Interviewer: The target is a PEP-CTERM protein-sorting domain-containing protein from Massilia.

Target sequence: MKSNNALPKPALLATLLLSVVMPAHAEITVFTNEASFLSAVQAAGTDRFDDLPTSELEAQLSRTAGAYGYRINAGPGDGGFFPVMNNGDVYLAPTLASDVVSFSAFSLGVFGFGGSFFATDAYGSYVSGRTIELTAMDGSGSTSYTLEGSSPTSFLGFLSTNPLTEVSLRTIGEQGNVYWATANDVVLAVPEPSAYAMFLVGAGIAACSVRRRRRVPYTSAK

Starting nanobody, numbered sequentially along the chain: QVQLQESGGGLVQAGGSLRLSCAASGSNLSLPIVGWYRQAPGKQRELLASISFNGYLDYADSVKDRFTISRDNAKNTVYLQINSLKPEDTAVYYCNSQLYILGKKPLEYWGQGTQVTVSS

Backbone model:
Amino acid sequence: MKSNNALPKPALLATLLLSVVMPAHAEITVFTNEASFLSAVQAAGTDRFDDLPTSELEAQLSRTAGAYGYRINAGPGDGGFFPVMNNGDVYLAPTLASDVVSFSAFSLGVFGFGGSFFATDAYGSYVSGRTIELTAMDGSGSTSYTLEGSSPTSFLGFLSTNPLTEVSLRTIGEQGNVYWATANDVVLAVPEPSAYAMFLVGAGIAACSVRRRRRVPYTSAK
Amino acid sequence: QVQLQESGGGLVQAGGSLRLSCAASGSNLSLPIVGWYRQAPGKQRELLASISFNGYLDYADSVKDRFTISRDNAKNTVYLQINSLKPEDTAVYYCNSQLYILGKKPLEYWGQGTQVTVSS
């Protein structure tokens, strides 16, 4: 520990523990297990999309997840959204397969973003074995994660040390295969106060695990 | 309403090259799947190359060593570079665009075509 005791009021120098450790940019941790994500956050709110009609919607939706507000955009084609019903559940998909789904304009204090993300066909049915990419951004950087073979029961979450500005969801194409990047059960959250300490330890473990977990298709038994 | 316009065709000597362009007009085109086709007199229209909205490229075996498809999103334009041209490449070249819409049939657009003539 490097202590600058000569400045006992340097709340700005309270980074003395952190300024020794890291660059001045944010860290975004990826979670592929919902329970692990939820244990690292508090005040989680979920948007289940169950209020959405299964009809064409405009290209910008204002949404809530518990106490949090946010916006969902489909672009650049601005084709809007077409929520789909599957097994009694409502999923959110862009109307145009070519549109990127962007989640943004989060209410103050949103640091965690998660949900279920998967591929669907032109009829809104789940399609296995397809590749989807999410990119989470904060004010200082971004982290992308590729889901290979994600299912409607899979989870992906991001937890940043800074407020999130945007998360995008898109297909990564395969020759001759058109599919839609589909979302369900979007979760917004803030970190637990103690989770910053756990996050620093967990970020070290999770960062190592994320590099080892890039083989997402090897999912544990379901 | 979206319209596609090909350009860059013309008369070229065997062994030469041309760069064909497919530009969208009428409204901004959300980078759909774009394919280049050609049709020689008395023959069926054939697919040469395609580029998907997420960047995948596909080429017919007959041209994969000589033709290159690319996209300029800022100009809403797709290109076909056609090299080492042979008299057999003489045809009208068309661009096609397909827009995939959840729950609906894809929208399909064709250009008017641009003539490529390769002299021996």
């Amino acid at each position: 520990m490097k202590s600058n005791n000569a400045l006992p009021k340097p709340a700005l120098l309270a980074t003395l523990l952190l300024s020794v450790v890291m660059p001045a940019h944010a860290e975004i941790t990826v979670f592929t297990n919902e329970a692990s994500f939820l244990s690292a956050v508090q005040a989680a709110g979920t948007d289940r999309f169950d209020d959405l009609p299964t009809s064409e919607l405009e290209a910008q939706l204002s949404r809530t997840a518990g106490a949090y507000g946010y916006r969902i955009n489909a672009g650049p084609g601005d084709g809007g959204f077409f929520p789909v019903m599957n097994n009694g559940d409502v999923y959110l998909a862009p109307t145009l397969a070519s549109d990127v789904v962007s989640f943004s304009a989060f209410s103050l204090g949103v640091f965690g973003f998660g949900g279920s993300f998967f591929a669907t066909d032109a009829y809104g049915s789940y399609v296995s074995g397809r590749t989807i990419e999410l990119t989470a951004m904060d004010g200082s950087g971004s982290t992308s994660y590729t889901l290979e073979g994600s299912s409607p029961t899979s989870f992906l979450g991001f937890l940043s040390t800074n407020p999130l500005t945007e998360v995008s969801l898109r297909t990564i194409g395969e020759q001759g295969n058109v599919y839609w990047a589909t979302a369900n059960d979007v979760v917004l959250a803030v970190p637990e106060p103690s989770a910053y300490a756990m996050f620093l330890v967990g970020a070290g473990i999770a960062a190592c695990s994320v590099r080892r977990r890039r083989r997402v298709p090897y999912t544990s038994a379901k | 309403q979206v319209q596609l316009q090909e350009s860059g065709g013309g008369l070229v000597q065997a062994g030469g090259s041309l760069r064909l362009s497919c530009a969208a007009s009428g409204s901004n085109l959300s980078l759909p799947i774009v394919g280049w086709y050609r049709q020689a007199p008395g023959k069926q229209r054939e697919l040469l190359a395609s580029i998907s909205f997420n960047g995948y490229l596909d080429y017919a075996d007959s041209v994969k060593d000589r033709f290159t498809i690319s996209r300029d999103n800022a100009k809403n334009t797709v290109y076909l570079q056609i090299n080492s041209l042979k008299p057999e490449d003489t045809a009208v070249y068309y661009c096609n665009s397909q827009l995939y819409i959840l729950g609906k049939k894809p929208l399909e657009y064709w250009g008017q075509g641009t003539q490529v003539t390769v002299s021996s």

All structures and binding outcomes here are computed, not measured.

The first mutation is Y100→V in the binder's CDR3. The tyrosine rests against target V178 and W180 and shares a backbone hydrogen bond with A97. Does valine give the target a stronger partner?

Designer: No, a weaker one is predicted, so the starting design remains the incumbent. No reliable pose emerges, but valine may be too small to replace the ring.

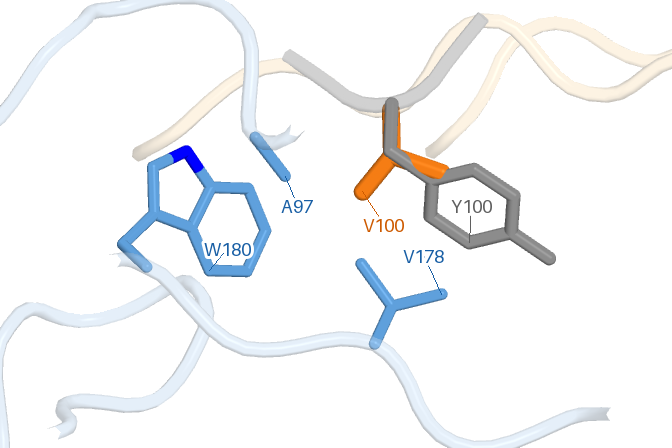
Y100→V beside target A97, V178 and W180, with the old side chain gray, the new one orange and target residues blue. In every panel, a dashed line is a polar contact in that particular model; some don't hold up in repeat predictions, and the text doesn't count them.

Interviewer: In CDR2, F53 lies against target loop residues A97 and S98. Does F53→M reduce binding?

Designer: Yes, predicted binding falls. The variant's placement is uncertain, so I can only infer that a flexible chain substitutes poorly for a flat ring.

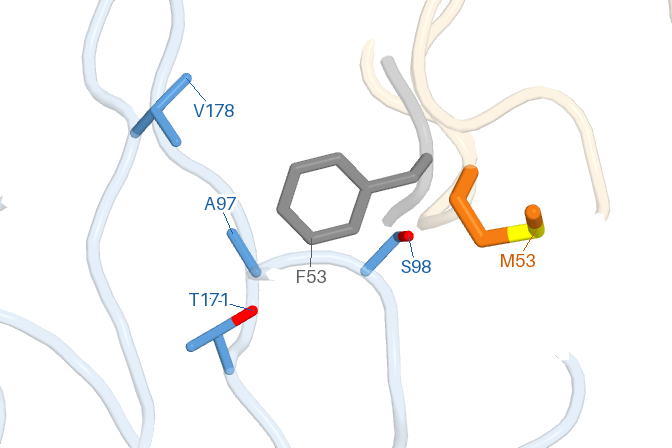
F53→M laid onto the earlier pose, with target A97, S98, T171 and V178.

Interviewer: CDR2's Y56 meets target G173, E174 and Q175, while CDR3's G103 hydrogen-bonds backbone to backbone with target A122. How does Y56→W + G103→F rank against the incumbent?

Designer: The variant is predicted to be far stronger and becomes the incumbent. W56 keeps the same neighbors. F103 retains the backbone bond and adds target F82, V84 and Y123, while binder S30 reaches target P76. Covering that hydrophobic patch plausibly helps, though neither mutation is tested alone.

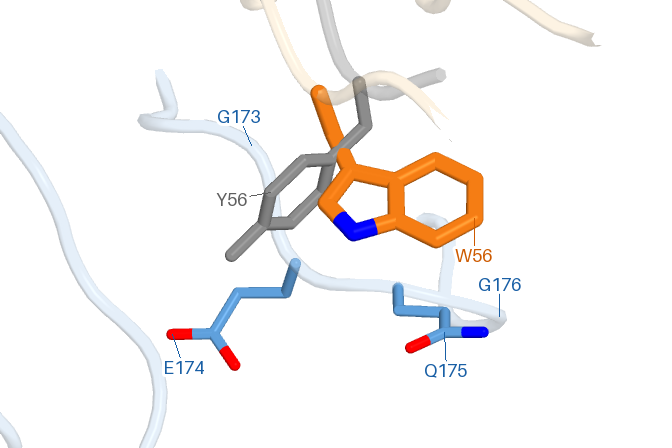
Y56→W beside target G173, E174, Q175 and G176.

Interviewer: CDR2's N54 nestles against target T171, I172 and G173, hydrogen-bonding to T171 and G173. Does N54→Q make a stronger partner?

Designer: No, a weaker one, as modelled. Glutamine only grazes T171, and binder F53 loses target A97 and S98. The extra methylene probably pushes the amide out of hydrogen-bonding position.

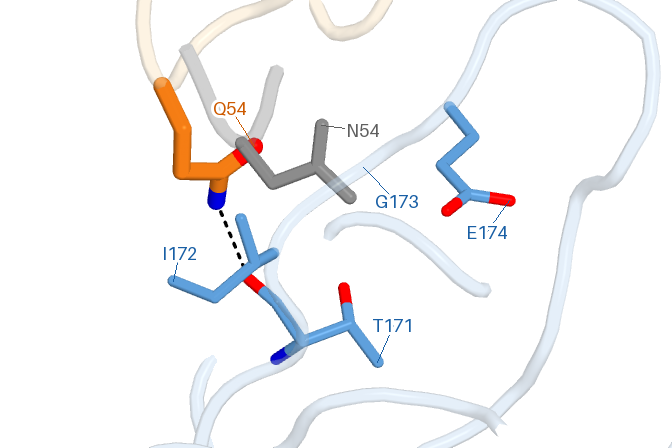
N54→Q beside target T171, I172, G173 and E174.

Interviewer: CDR1's I33 just brushes target V178, and binder F53 sits against target A97 and S98. Does I33→M + F53→D reduce binding?

Designer: Yes, it lowers predicted binding. M33 finds no lasting contact, and D53 only skims S98. Binder S30 and N54 also stop resting against target P76 and G173, respectively. Replacing a ring with a charge may be costly, but the two effects aren't separable.

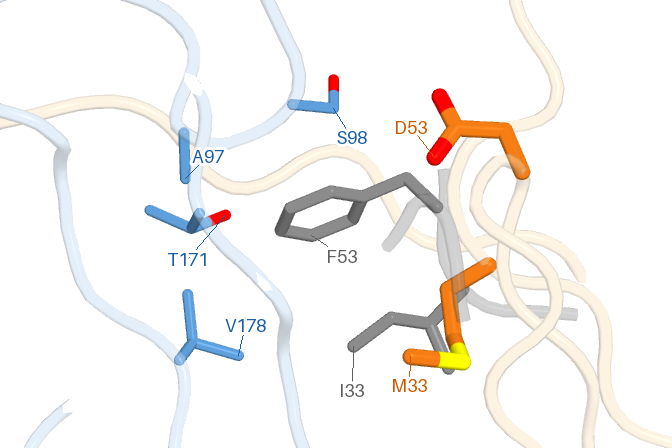
I33→M + F53→D with target A97, S98, T171 and V178.

Interviewer: I33→Y alone replaces that same binder isoleucine at the edge of target V178. Which binds more strongly, variant or incumbent?

Designer: Neither; the predictions look equivalent, and I33 stays. Tyrosine makes no consistent contact, suggesting this position contributes little.

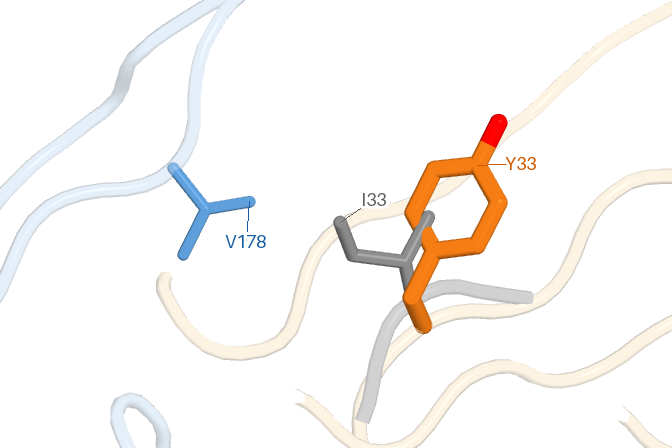
I33→Y near target V178.

Interviewer: F53→I + I101→F changes the binder's ring at target A97 and S98, plus a CDR3 residue lightly touching target T95, L96 and W180. Is that a stronger partner?

Designer: No, a far weaker one is predicted. The pose shifts, with I53 meeting target P76 and F101 lying against T95 and L96. Binder S30, N54 and W56 lose their packing with target P76, G173 and Q175, respectively. Either mutation could be displacing the binder.

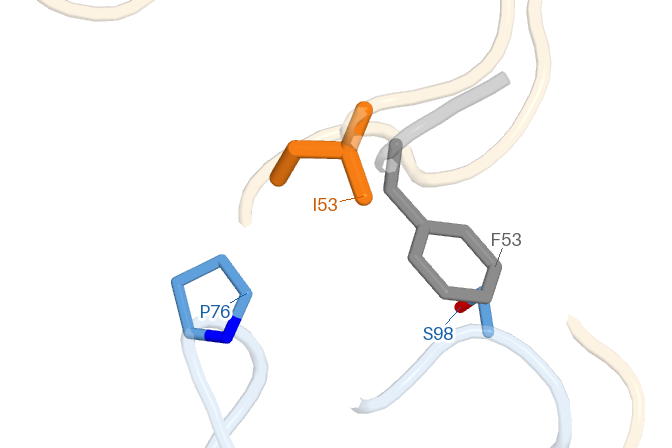
F53→I with target P76 and S98, the old binder laid onto the new pose.

Interviewer: In CDR1, N28 grazes target P76, G77 and D78, and binder P32 grazes target S98. Does N28→S + P32→S reduce binding?

Designer: No, predicted binding rises greatly, making this the incumbent. Neither serine holds a stable contact. Instead, binder L31 settles against target P76 and G77 and gains a backbone hydrogen bond to S98. Binder S30 leaves P76, and N54 stops resting against target G173. Removing proline might let the loop rearrange, but the credit belongs to the pair.

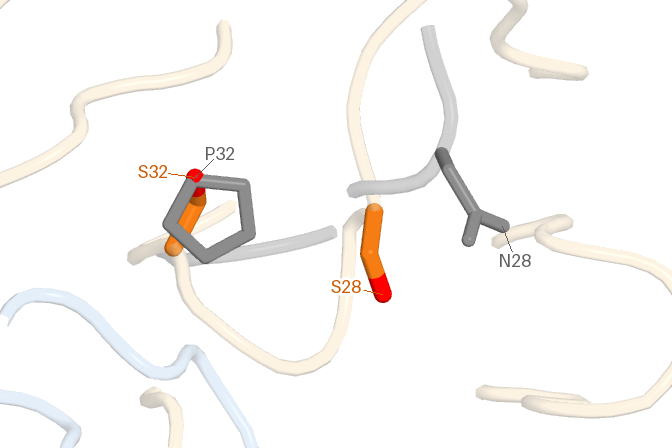
N28→S + P32→S, the old binder laid onto the new pose, with no target residue close enough to draw.

Interviewer: Binder Y100 still contacts target V178 and W180, with its backbone bonded to A97. How does Y100→F rank against the incumbent?

Designer: The variant appears stronger in the prediction and is carried forward. F100 keeps those contacts, so the ring seems to matter and the hydroxyl looks dispensable. Binder W56 gains hydrogen bonds to the target backbone at I172 and G173, and binder F103 adds target G124. A subtle resettling may explain the gain.

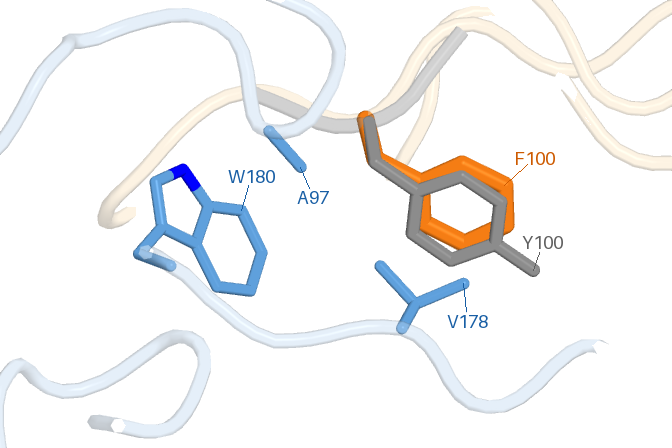
Y100→F beside target A97, V178 and W180.

Interviewer: Binder F103 covers target F82, V84, Y123 and G124 and shares a backbone bond with A122. Does F103→V give a stronger partner?

Designer: No, a weaker one is expected. Valine keeps the backbone bond and F82 but loses the rest. That suggests the larger side chain earns its place by spanning the patch.

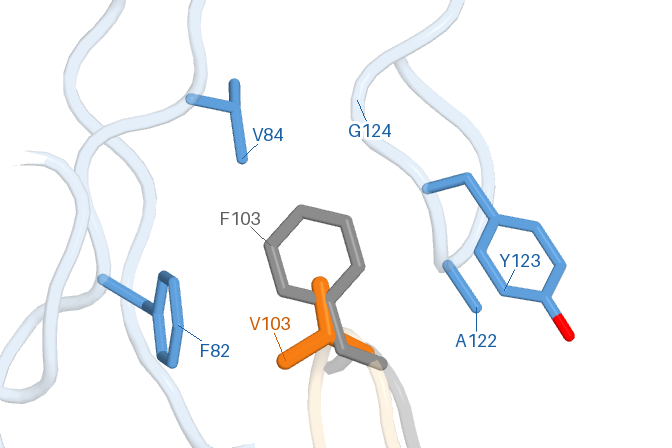
F103→V with target F82, V84, A122, Y123 and G124.

Interviewer: Binder F53 now touches target A97, S98 and V178, while binder F100 meets V178 and W180 and bonds to A97. Does F53→Q + F100→I reduce binding?

Designer: Yes, predicted binding drops sharply, and there is no trustworthy pose to inspect. The result fits the earlier losses from removing either ring, though I can't apportion it.

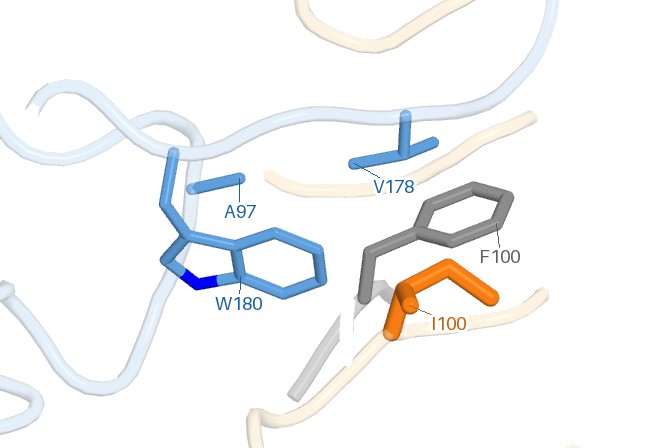
F100→I with target A97, V178 and W180.

Interviewer: Binder L31 contacts target P76, G77 and S98. CDR3's L102 sits among target F82, T95, A122 and W180, with a backbone bond to T95. Which binds more strongly, L31→I + L102→I or the incumbent?

Designer: They are computed to be about equal, so both leucines stay. I31 keeps G77 and the backbone bond to S98, while I102 preserves its predecessor's contacts. Binder F103 loses target G124. Similar hydrophobic side chains with intact backbone bonds apparently suffice.

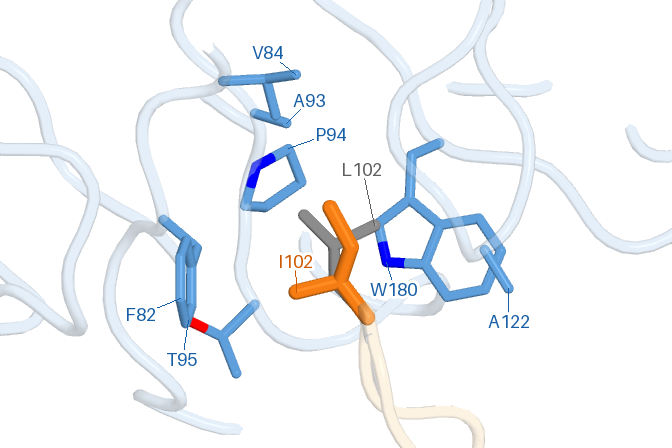
L102→I among target F82, V84, A93, P94, T95, A122 and W180.

Interviewer: CDR3's L99 leans on target L96, and binder L102 occupies the site just described. Does L99→F + L102→I make a stronger partner?

Designer: No, the prediction is weaker. I102 again keeps its contacts, but F99 scarcely meets L96, which binder L31 now touches. Binder W56 loses target E174 and its bond to G173, and binder F103 loses target G124. I suspect the bulkier F99 fits poorly, since I102 is tolerated in the previous pair, but neither is isolated.

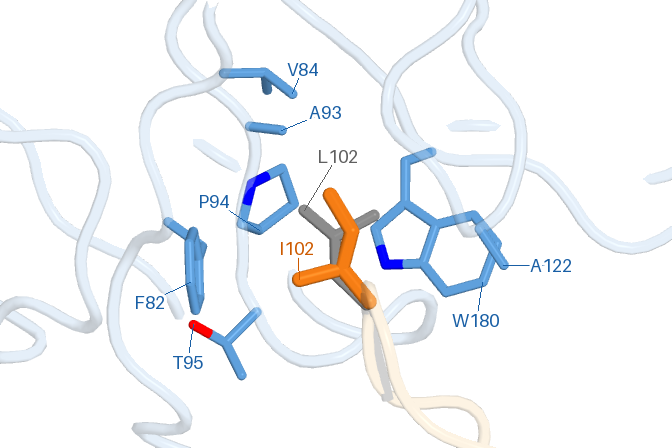
L102→I with nearby target residues including F82, T95, A122 and W180.

Interviewer: Binder I33 makes only glancing contact with target G176 and V178. Does I33→L reduce binding?

Designer: No, predicted binding holds, and the incumbent stays. Like tyrosine, leucine finds no persistent contact, as would suit a peripheral position.

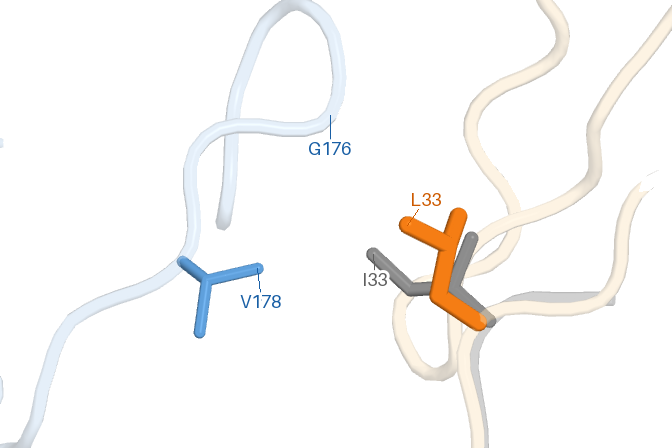
I33→L near target G176 and V178.

Interviewer: L102→V shortens the binder side chain lying among target F82, T95, A122 and W180. How does it rank against the incumbent?

Designer: They look equivalent as modelled, so L102 stays. Valine keeps those neighbors and the T95 backbone bond. Binder I101 gains packing with target L96, while binder F103 loses target G124. The site seems to accept several branched hydrophobic shapes.

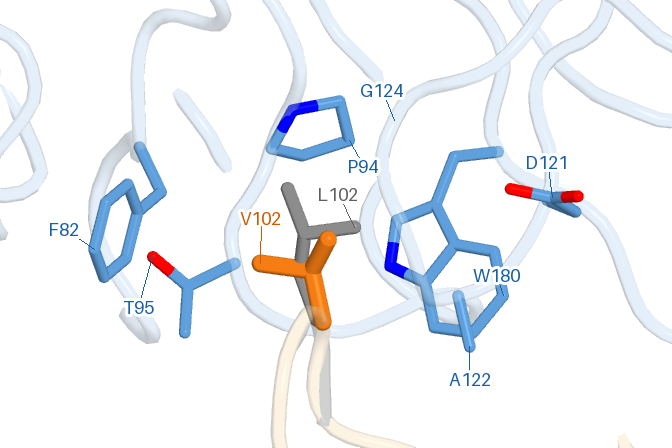
L102→V among target F82, P94, T95, D121, A122, G124 and W180.

Interviewer: Which design is best overall?

Designer: The one carrying N28→S + P32→S + Y56→W + Y100→F + G103→F. It is predicted to bind far better than the start, with a confidently modelled interface.

Final sequence: QVQLQESGGGLVQAGGSLRLSCAASGSSLSLSIVGWYRQAPGKQRELLASISFNGWLDYADSVKDRFTISRDNAKNTVYLQINSLKPEDTAVYYCNSQLFILFKKPLEYWGQGTQVTVSS

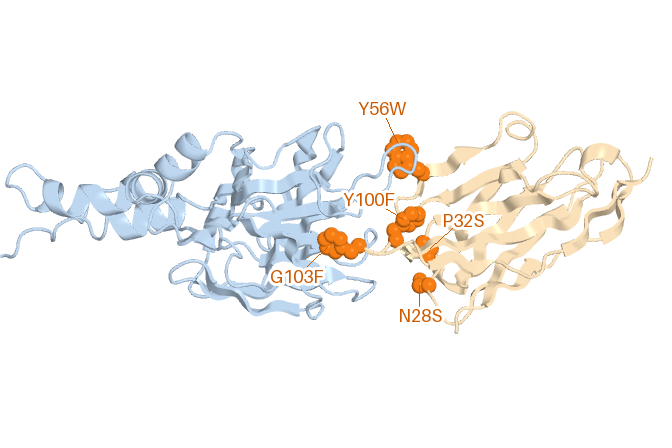
The final complex, target pale blue and binder pale orange, with side chains that differ from the start as orange spheres.

Interviewer: What does this target want from a binder?

Designer: The predictions favor a hydrophobic CDR3 whose backbone at 100, 102 and 103 hydrogen-bonds to target A97, T95 and A122. They prefer phenylalanine at binder 100, against target V178 and W180, and at binder 103, across target F82, V84 and Y123. Binder 102 accepts leucine, valine and apparently isoleucine, while leucine remains the safer choice at 99.

In CDR2, they favor phenylalanine at 53 and asparagine's short amide at 54. Tryptophan at 56 fits along the target loop from I172 to Q175, though its separate benefit is unknown. In CDR1, serines at 28 and 32 are favored together, probably by letting L31 reach the target, while changes at 33 offer no predicted gain.

They argue against removing the rings at binder 53, 100 or 103, or lengthening the amide side chain at 54.